# Side chains at the interface of a minibinder and Prp

The target was the ribosomal processing cysteine protease Prp from Ruminococcus.

Target sequence: MTKVDFLLHDGLITGFTITDHAEYGEEGSDILCAAISSAAYMTVNTITDILGIVVGVEVKDGYMEVKLEEEDAPKAKTILDGFQLHIQGLKEEYDEFIKIKISEV

Starting binder sequence: SSGSDSDEELEEEIELLEIAIAAFERGYELQEAAYEKAKKELKDAKDNGDDDDEIEELEAKVDGIYKALKAYKRTIKLLKELLEEKKEELS

Co-folded model of the target and the binder:
Amino acid sequence: MTKVDFLLHDGLITGFTITDHAEYGEEGSDILCAAISSAAYMTVNTITDILGIVVGVEVKDGYMEVKLEEEDAPKAKTILDGFQLHIQGLKEEYDEFIKIKISEV
Amino acid sequence: SSGSDSDEELEEEIELLEIAIAAFERGYELQEAAYEKAKKELKDAKDNGDDDDEIEELEAKVDGIYKALKAYKRTIKLLKELLEEKKEELS
Repeated sequence: MTKVDFLLHDGLITGFTITDHAEYGEEGSDILCAAISSAAYMTVNTITDILGIVVGVEVKDGYMEVKLEEEDAPKAKTILDGFQLHIQGLKEEYDEFIKIKISEV
Repeated sequence: SSGSDSDEELEEEIELLEIAIAAFERGYELQEAAYEKAKKELKDAKDNGDDDDEIEELEAKVDGIYKALKAYKRTIKLLKELLEEKKEELS
């Protein structure tokens, strides 16, 4: 089970968290975790290296957290909305392995 | 002039969409390479007569990567549709 929590403020994504609870013997879970992580790093790298925006990133075992300053969220809106669309598409394919949550901050 | 200010905002939105599309297209290309590699692994396992459990595991891997490719195609399609809408607003 992988949980992706989108952090919203005034309708703008200001961050997200990815929590992975690896289950023994779940092959779909491993492939899904890799797909989500790859898209998350692509999103972060685009924000930092292409858009020039400072991003707070924390990575631990089974946990990734990405946060932007509220003032920067409008500048990164398009790529972050694209990431959300992508995770929704993965959920359509991996319905039982992904939980999507929206948290207002 | 008023049209120029609105056009500048639309041009910026278009540029941001083009950046996002390029990012997802690169992600698609990397997943496509992983897909081709996984298909080769499956073919080699079948040709080598590997056991059924190994073949089932590789089939699940190929299927999972294919589903990730479908998600990339959907994301790129939706972003390109939005890009076209912004370009029409500019014209």

All structures and effects on binding described here were a prediction model's estimates, presumably reasonable but never measured.

## Around target His86, Ile50 and Glu93

The first design carried Y72A in the binder's second helix and was predicted to bind far more weakly than the starting sequence, which served as the reference. Binder Tyr72 had rested against target His86, and with alanine the model could not place the binder reliably. A methyl group presumably could not replace the surface of the aromatic ring.

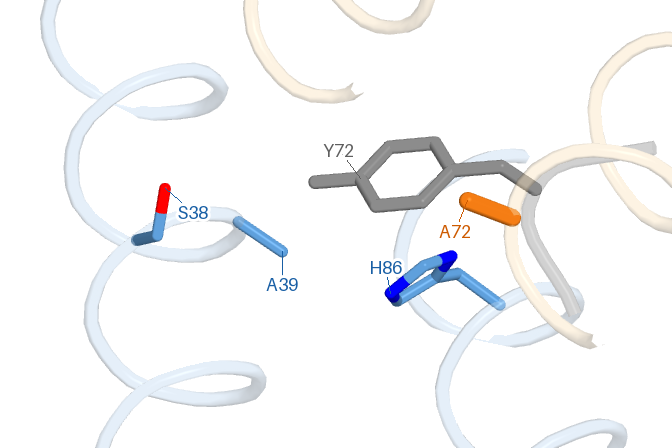
Y72A, with the old side chain in gray, the new one in orange, and target Ser38, Ala39 and His86 in blue. In every panel, a dashed line is a polar contact in that particular model; a bond that most other predictions lack is treated as absent in the text.

The substitution I19V, in the first helix, came out behind in the prediction. Both isoleucine and valine lay against target Ile50, so no lost partner explained the difference. Valine is one carbon smaller and may have filled this hydrophobic spot less completely.

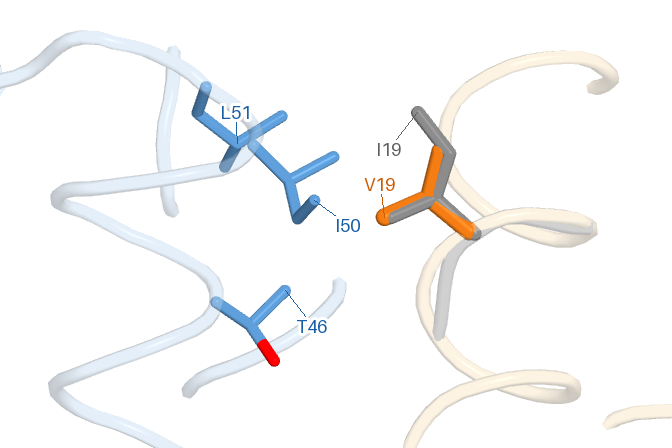
I19V beside target Thr46, Ile50 and Leu51.

With K70Q in the second helix, the design was expected to be a much weaker binder. Binder Lys70 had lain along target Glu93 and formed a salt bridge with it, whereas the glutamine design had no dependable binding position. Glutamine can form hydrogen bonds but is neutral, which suggested that the positive charge mattered.

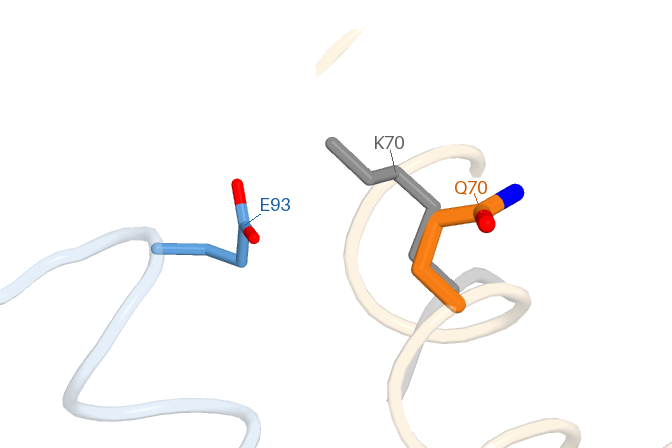
K70Q opposite target Glu93.

F24L, in the first helix, was predicted to destabilize the complex greatly. The ring of binder Phe24 had sat among target Met42, Ile79, Gly82 and His86, and with leucine the arrangement of the complex became uncertain. Since leucine is also hydrophobic, the pocket probably depended on the size and flat shape of the ring.

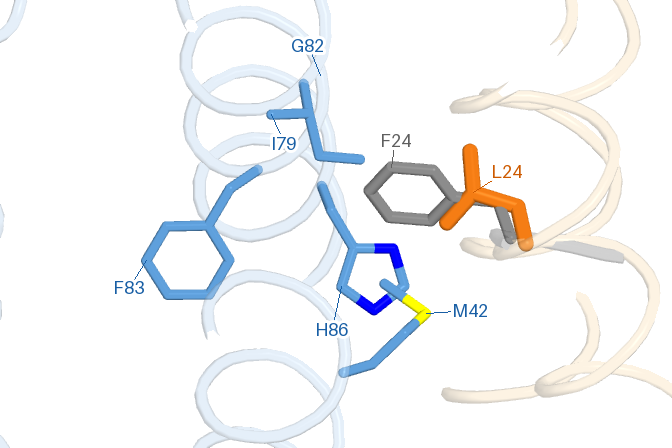
F24L laid onto the reference's pose, with target Met42, Ile79, Gly82, Phe83 and His86.

Back at binder position 70, K70H gave a poorer predicted binder than the reference. Histidine made a hydrogen bond to target Glu93 in place of lysine's salt bridge and side-chain packing. Being shorter and mostly uncharged at neutral pH, it seemed to be only a partial replacement.

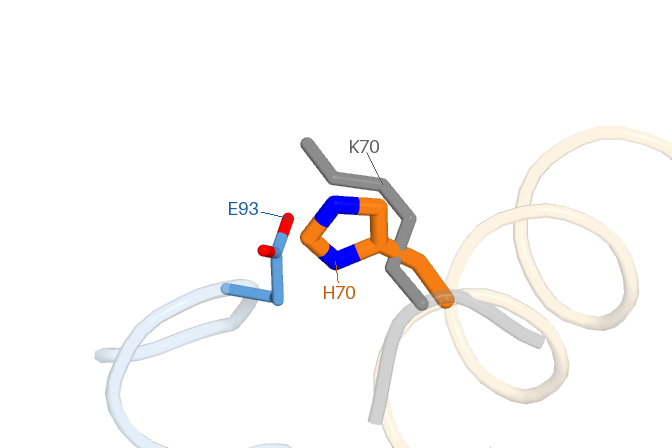
K70H next to target Glu93.

K70M came out far behind the reference in the prediction. The model found no convincing way to dock this design. Methionine resembles the hydrocarbon stem of lysine but cannot form a salt bridge with target Glu93, so a long, flexible side chain was apparently insufficient without the charge.

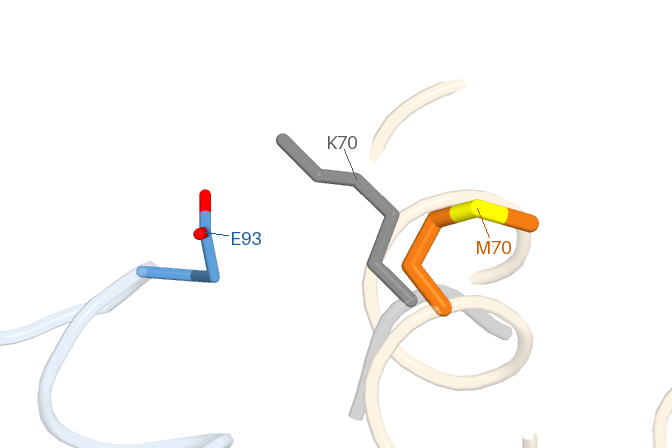
K70M with target Glu93.

## The second helix along target residues 82 to 93

The design with L79P was predicted to bind more weakly. Binder Leu79 had only grazed target Gly82 and Leu85, and proline made no lasting contact. Elsewhere, binder Phe24 lost its contact with target His86. Proline lacks the backbone NH needed for helical hydrogen bonding, so a distortion of the second helix may have spread across the interface.

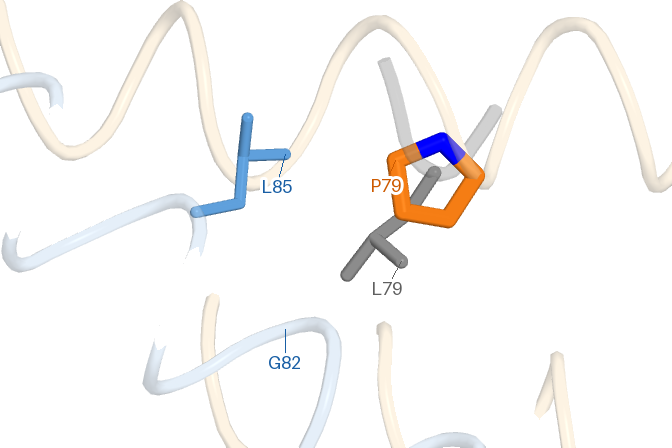
L79P near target Gly82 and Leu85.

The design with A71V was predicted to bind far more tightly. Binder Ala71 had touched target Gly89 and Leu90, and valine kept these partners while also reaching His86 and Glu93. A glycine leaves a hollow on the surface of a helix, and valine probably filled the space over target Gly89 better than alanine had. Binder Lys70 no longer lay along target Glu93, although their salt bridge survived. This design became the reference, and A71V was carried forward.

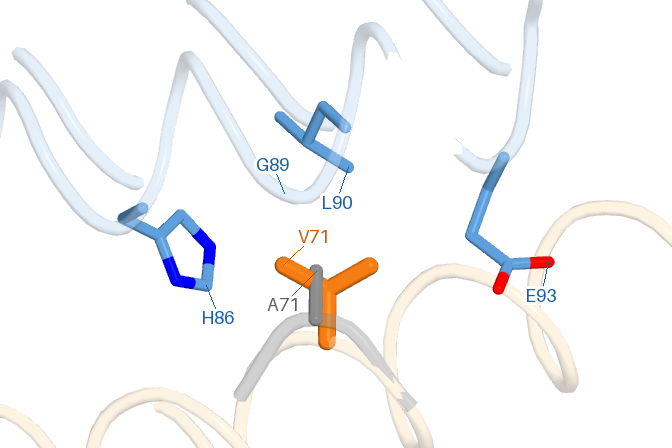
A71V among target His86, Gly89, Leu90 and Glu93.

## The edges of the interface

G64E, in the second helix, made a much poorer predicted binder than the new reference. The backbone hydrogen bond from binder position 64 to target Tyr94 remained, and glutamate added a contact with target Ile31. The contacts alone did not explain the result, though holding a charged group beside a hydrophobic side chain may have been costly.

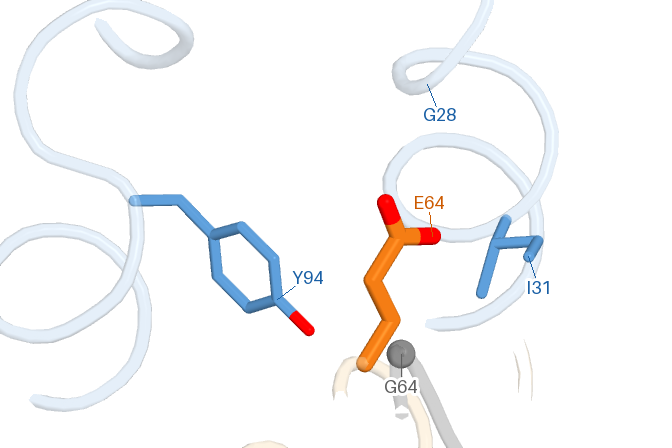
G64E with target Gly28, Ile31 and Tyr94.

In the first helix, I19M was predicted to destabilize the complex severely. Binder Ile19 touched target Ile50 and Leu51 in the reference, but the methionine design could not be positioned with any certainty. Together with the earlier valine result, this suggested that the patch suited both the size and the branched shape of isoleucine.

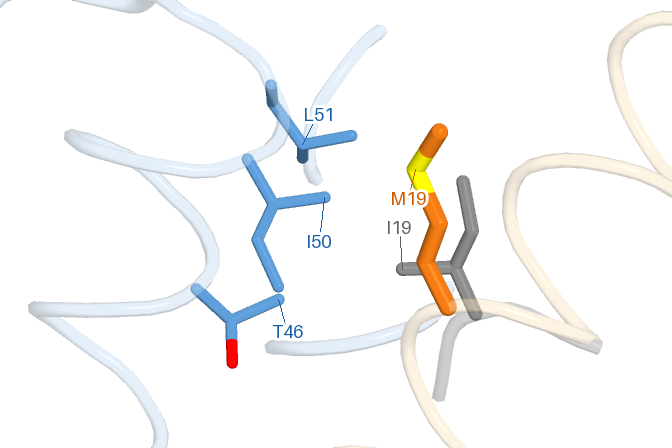
I19M beside target Thr46, Ile50 and Leu51.

L83V, late in the second helix, was expected to give a much weaker binder. Neither leucine nor valine made persistent contact with the target, so the interface offered no explanation. Valine favors helices less than leucine does, and the cost may have arisen within the binder's own fold.

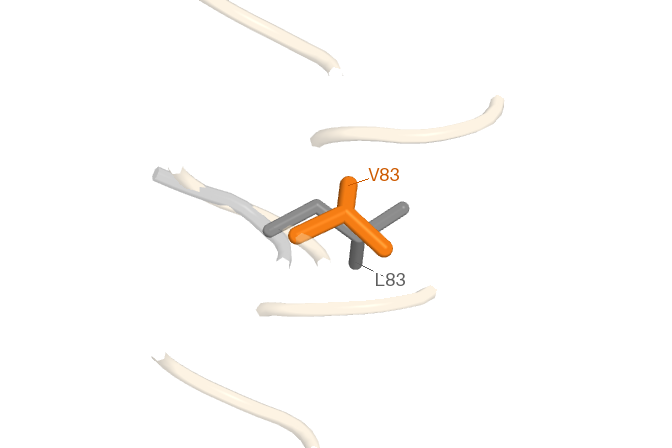
L83V, with no target residue close enough to be drawn.

## Facing target Gly89, Glu92 and Glu93

K70H was tried again, now alongside binder Val71, and came out far behind in the prediction. Lysine's salt bridge to target Glu93 gave way to a glancing contact, without the hydrogen bond that histidine had made earlier. That may explain the larger penalty, and it illustrated how the cost of a substitution can depend on its neighbors.

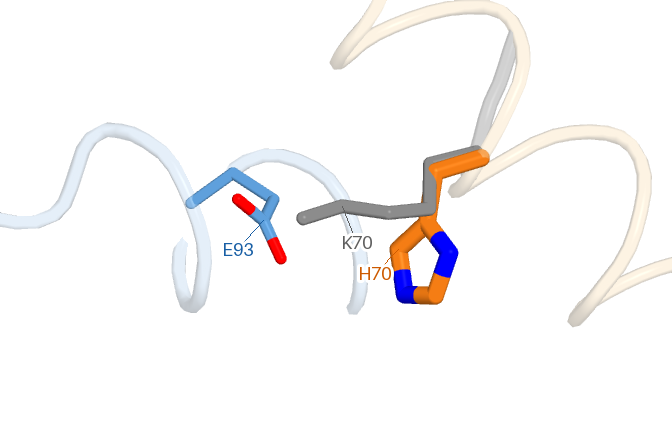
K70H and target Glu93.

A design carrying R74I, a helical turn further along, was predicted to bind much more weakly. Binder Arg74 formed a salt bridge with target Glu92 in the reference, and with isoleucine the model settled on no trustworthy complex. As at position 70, the acidic target surface appeared to call for a long, positively charged partner.

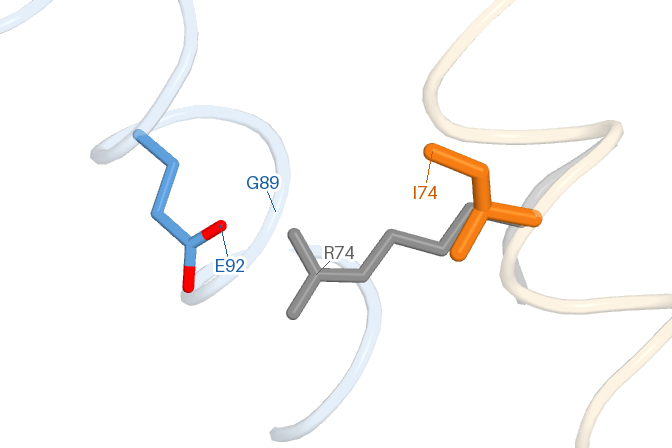
R74I laid onto the reference's pose, with target Gly89 and Glu92.

V71Y produced a far poorer predicted binder. Binder Val71 had fitted against target His86, Gly89, Leu90 and Glu93, whereas tyrosine left the binding position in doubt. Its ring was probably too large for the space between the helices.

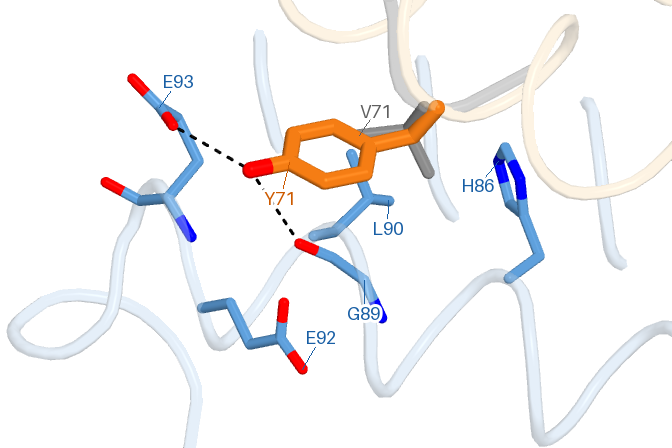
V71Y among target His86, Gly89, Leu90, Glu92 and Glu93.

At the same position, V71I was expected to make a far weaker binder. Isoleucine adds just one carbon to valine, yet the model could no longer seat the binder reliably. The series pointed to a narrow size preference over target Gly89, with alanine apparently too small, and isoleucine and tyrosine too large.

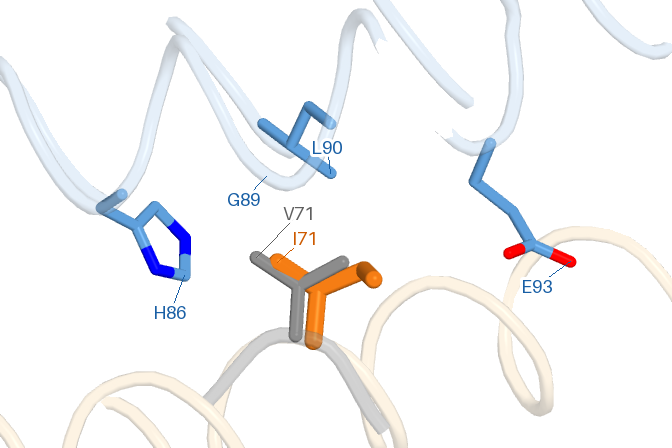
V71I among target His86, Gly89, Leu90 and Glu93.

## Beside target Leu85 and Ile31

L78V, in the second helix, was predicted to stabilize the complex. Binder Leu78 had only brushed target Leu85 in the reference, while valine sat against it. Binder Arg74 also gained a salt bridge to target Glu93, in addition to the one with Glu92. The shorter side chain may have let the helices settle together more closely. This design, carrying both A71V and L78V, became the reference.

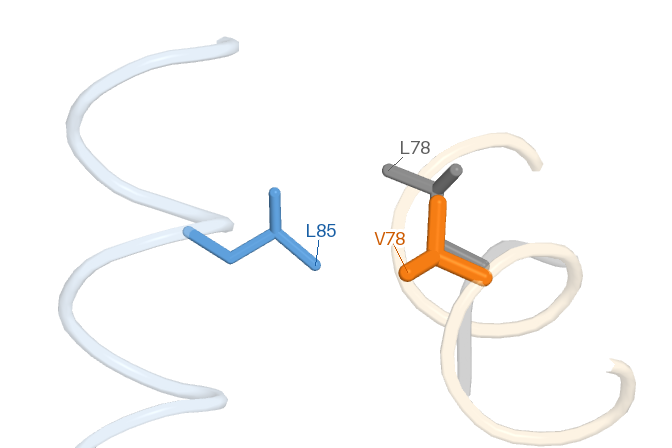
L78V beside target Leu85.

V78T came out about level with that reference in the prediction and was not adopted. Threonine kept the contact with target Leu85. It has nearly the shape of valine, with a hydroxyl in place of one methyl group, so a compact, branched shape seemed to matter more here than strict hydrophobicity.

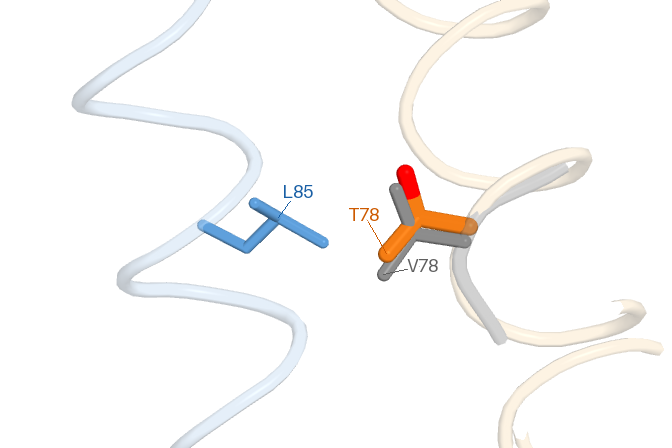
V78T beside target Leu85.

Earlier in the second helix, A60S left predicted binding essentially unchanged, and the reference was kept. Binder Ala60 had made marginal contact with target Ile31, and serine had no consistent partner. This position probably contributed little with either small residue.

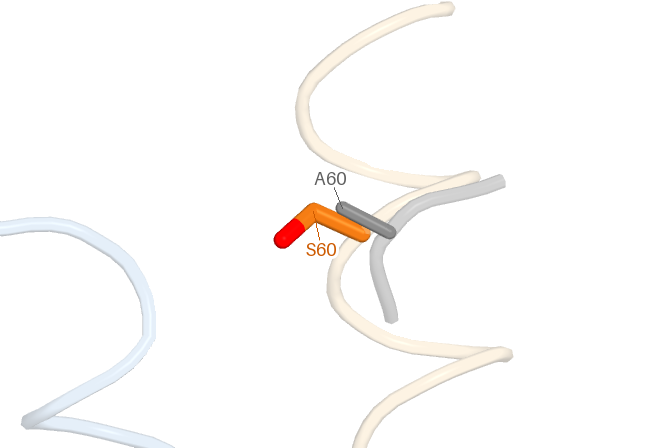
A60S, with no target residue near enough to be shown.

With I65F, also in the second helix, the design was expected to bind about as tightly as the reference. Binder Ile65 had just reached target Ile31, and phenylalanine made fuller contact with it. The extra contact brought no predicted benefit, for reasons the contacts did not reveal, and the substitution was not carried forward.

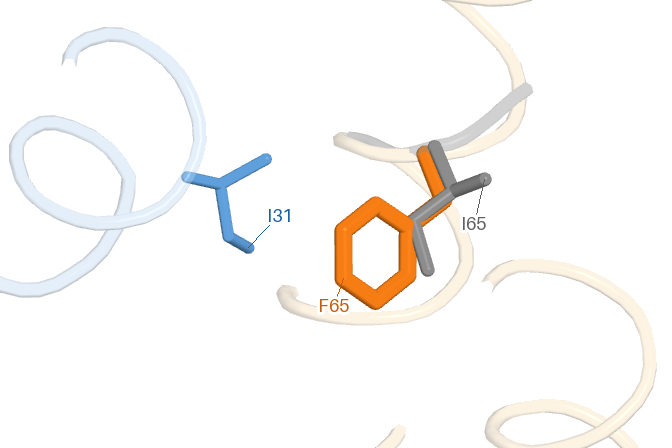
I65F next to target Ile31.

## The interface as a whole

The best design differed from the start only by A71V and L78V. It was predicted to bind far more tightly than the starting binder, and its interface was modelled with confidence.

Final binder sequence: SSGSDSDEELEEEIELLEIAIAAFERGYELQEAAYEKAKKELKDAKDNGDDDDEIEELEAKVDGIYKALKVYKRTIKVLKELLEEKKEELS

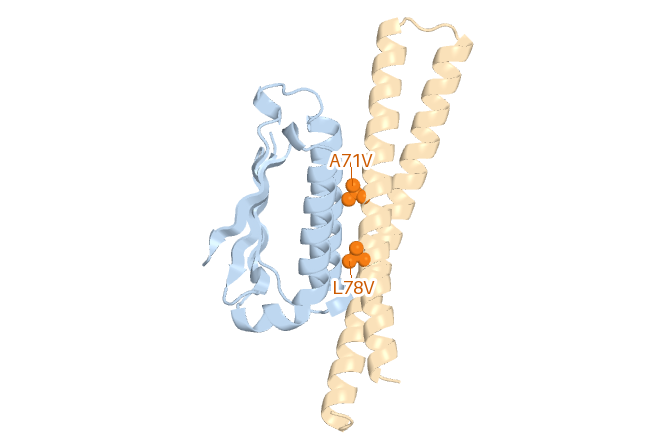
The final complex, with the target in pale blue, the binder in pale orange, and the side chains introduced by A71V and L78V as orange spheres.

The predictions favored a closely fitted, largely hydrophobic center. On the binder, this meant aromatic Phe24 in the pocket of target Met42, Ile79, Gly82 and His86, aromatic Tyr72 against target His86, and Ile19 against target Ile50 and Leu51. Binder position 71, over target Gly89, did best with valine, and position 78, beside target Leu85, with a compact branched residue, either valine or threonine.

Next to this center, the predictions favored long, positive side chains, with binder Lys70 paired to target Glu93 and binder Arg74 to target Glu92 and Glu93. Binder Leu16, Leu17, Ala20, Ala23 and Thr75 also met the target but were never varied, so their preferences remained unknown.

The changes to avoid, according to the predictions, were removing those aromatic rings or positive charges, shortening or unbranching binder Ile19, and exceeding the size of valine at position 71. Glutamate in place of binder Gly64 was also disfavored, as were proline at position 79 and valine at position 83, even though the last two positions had little or no contact with the target.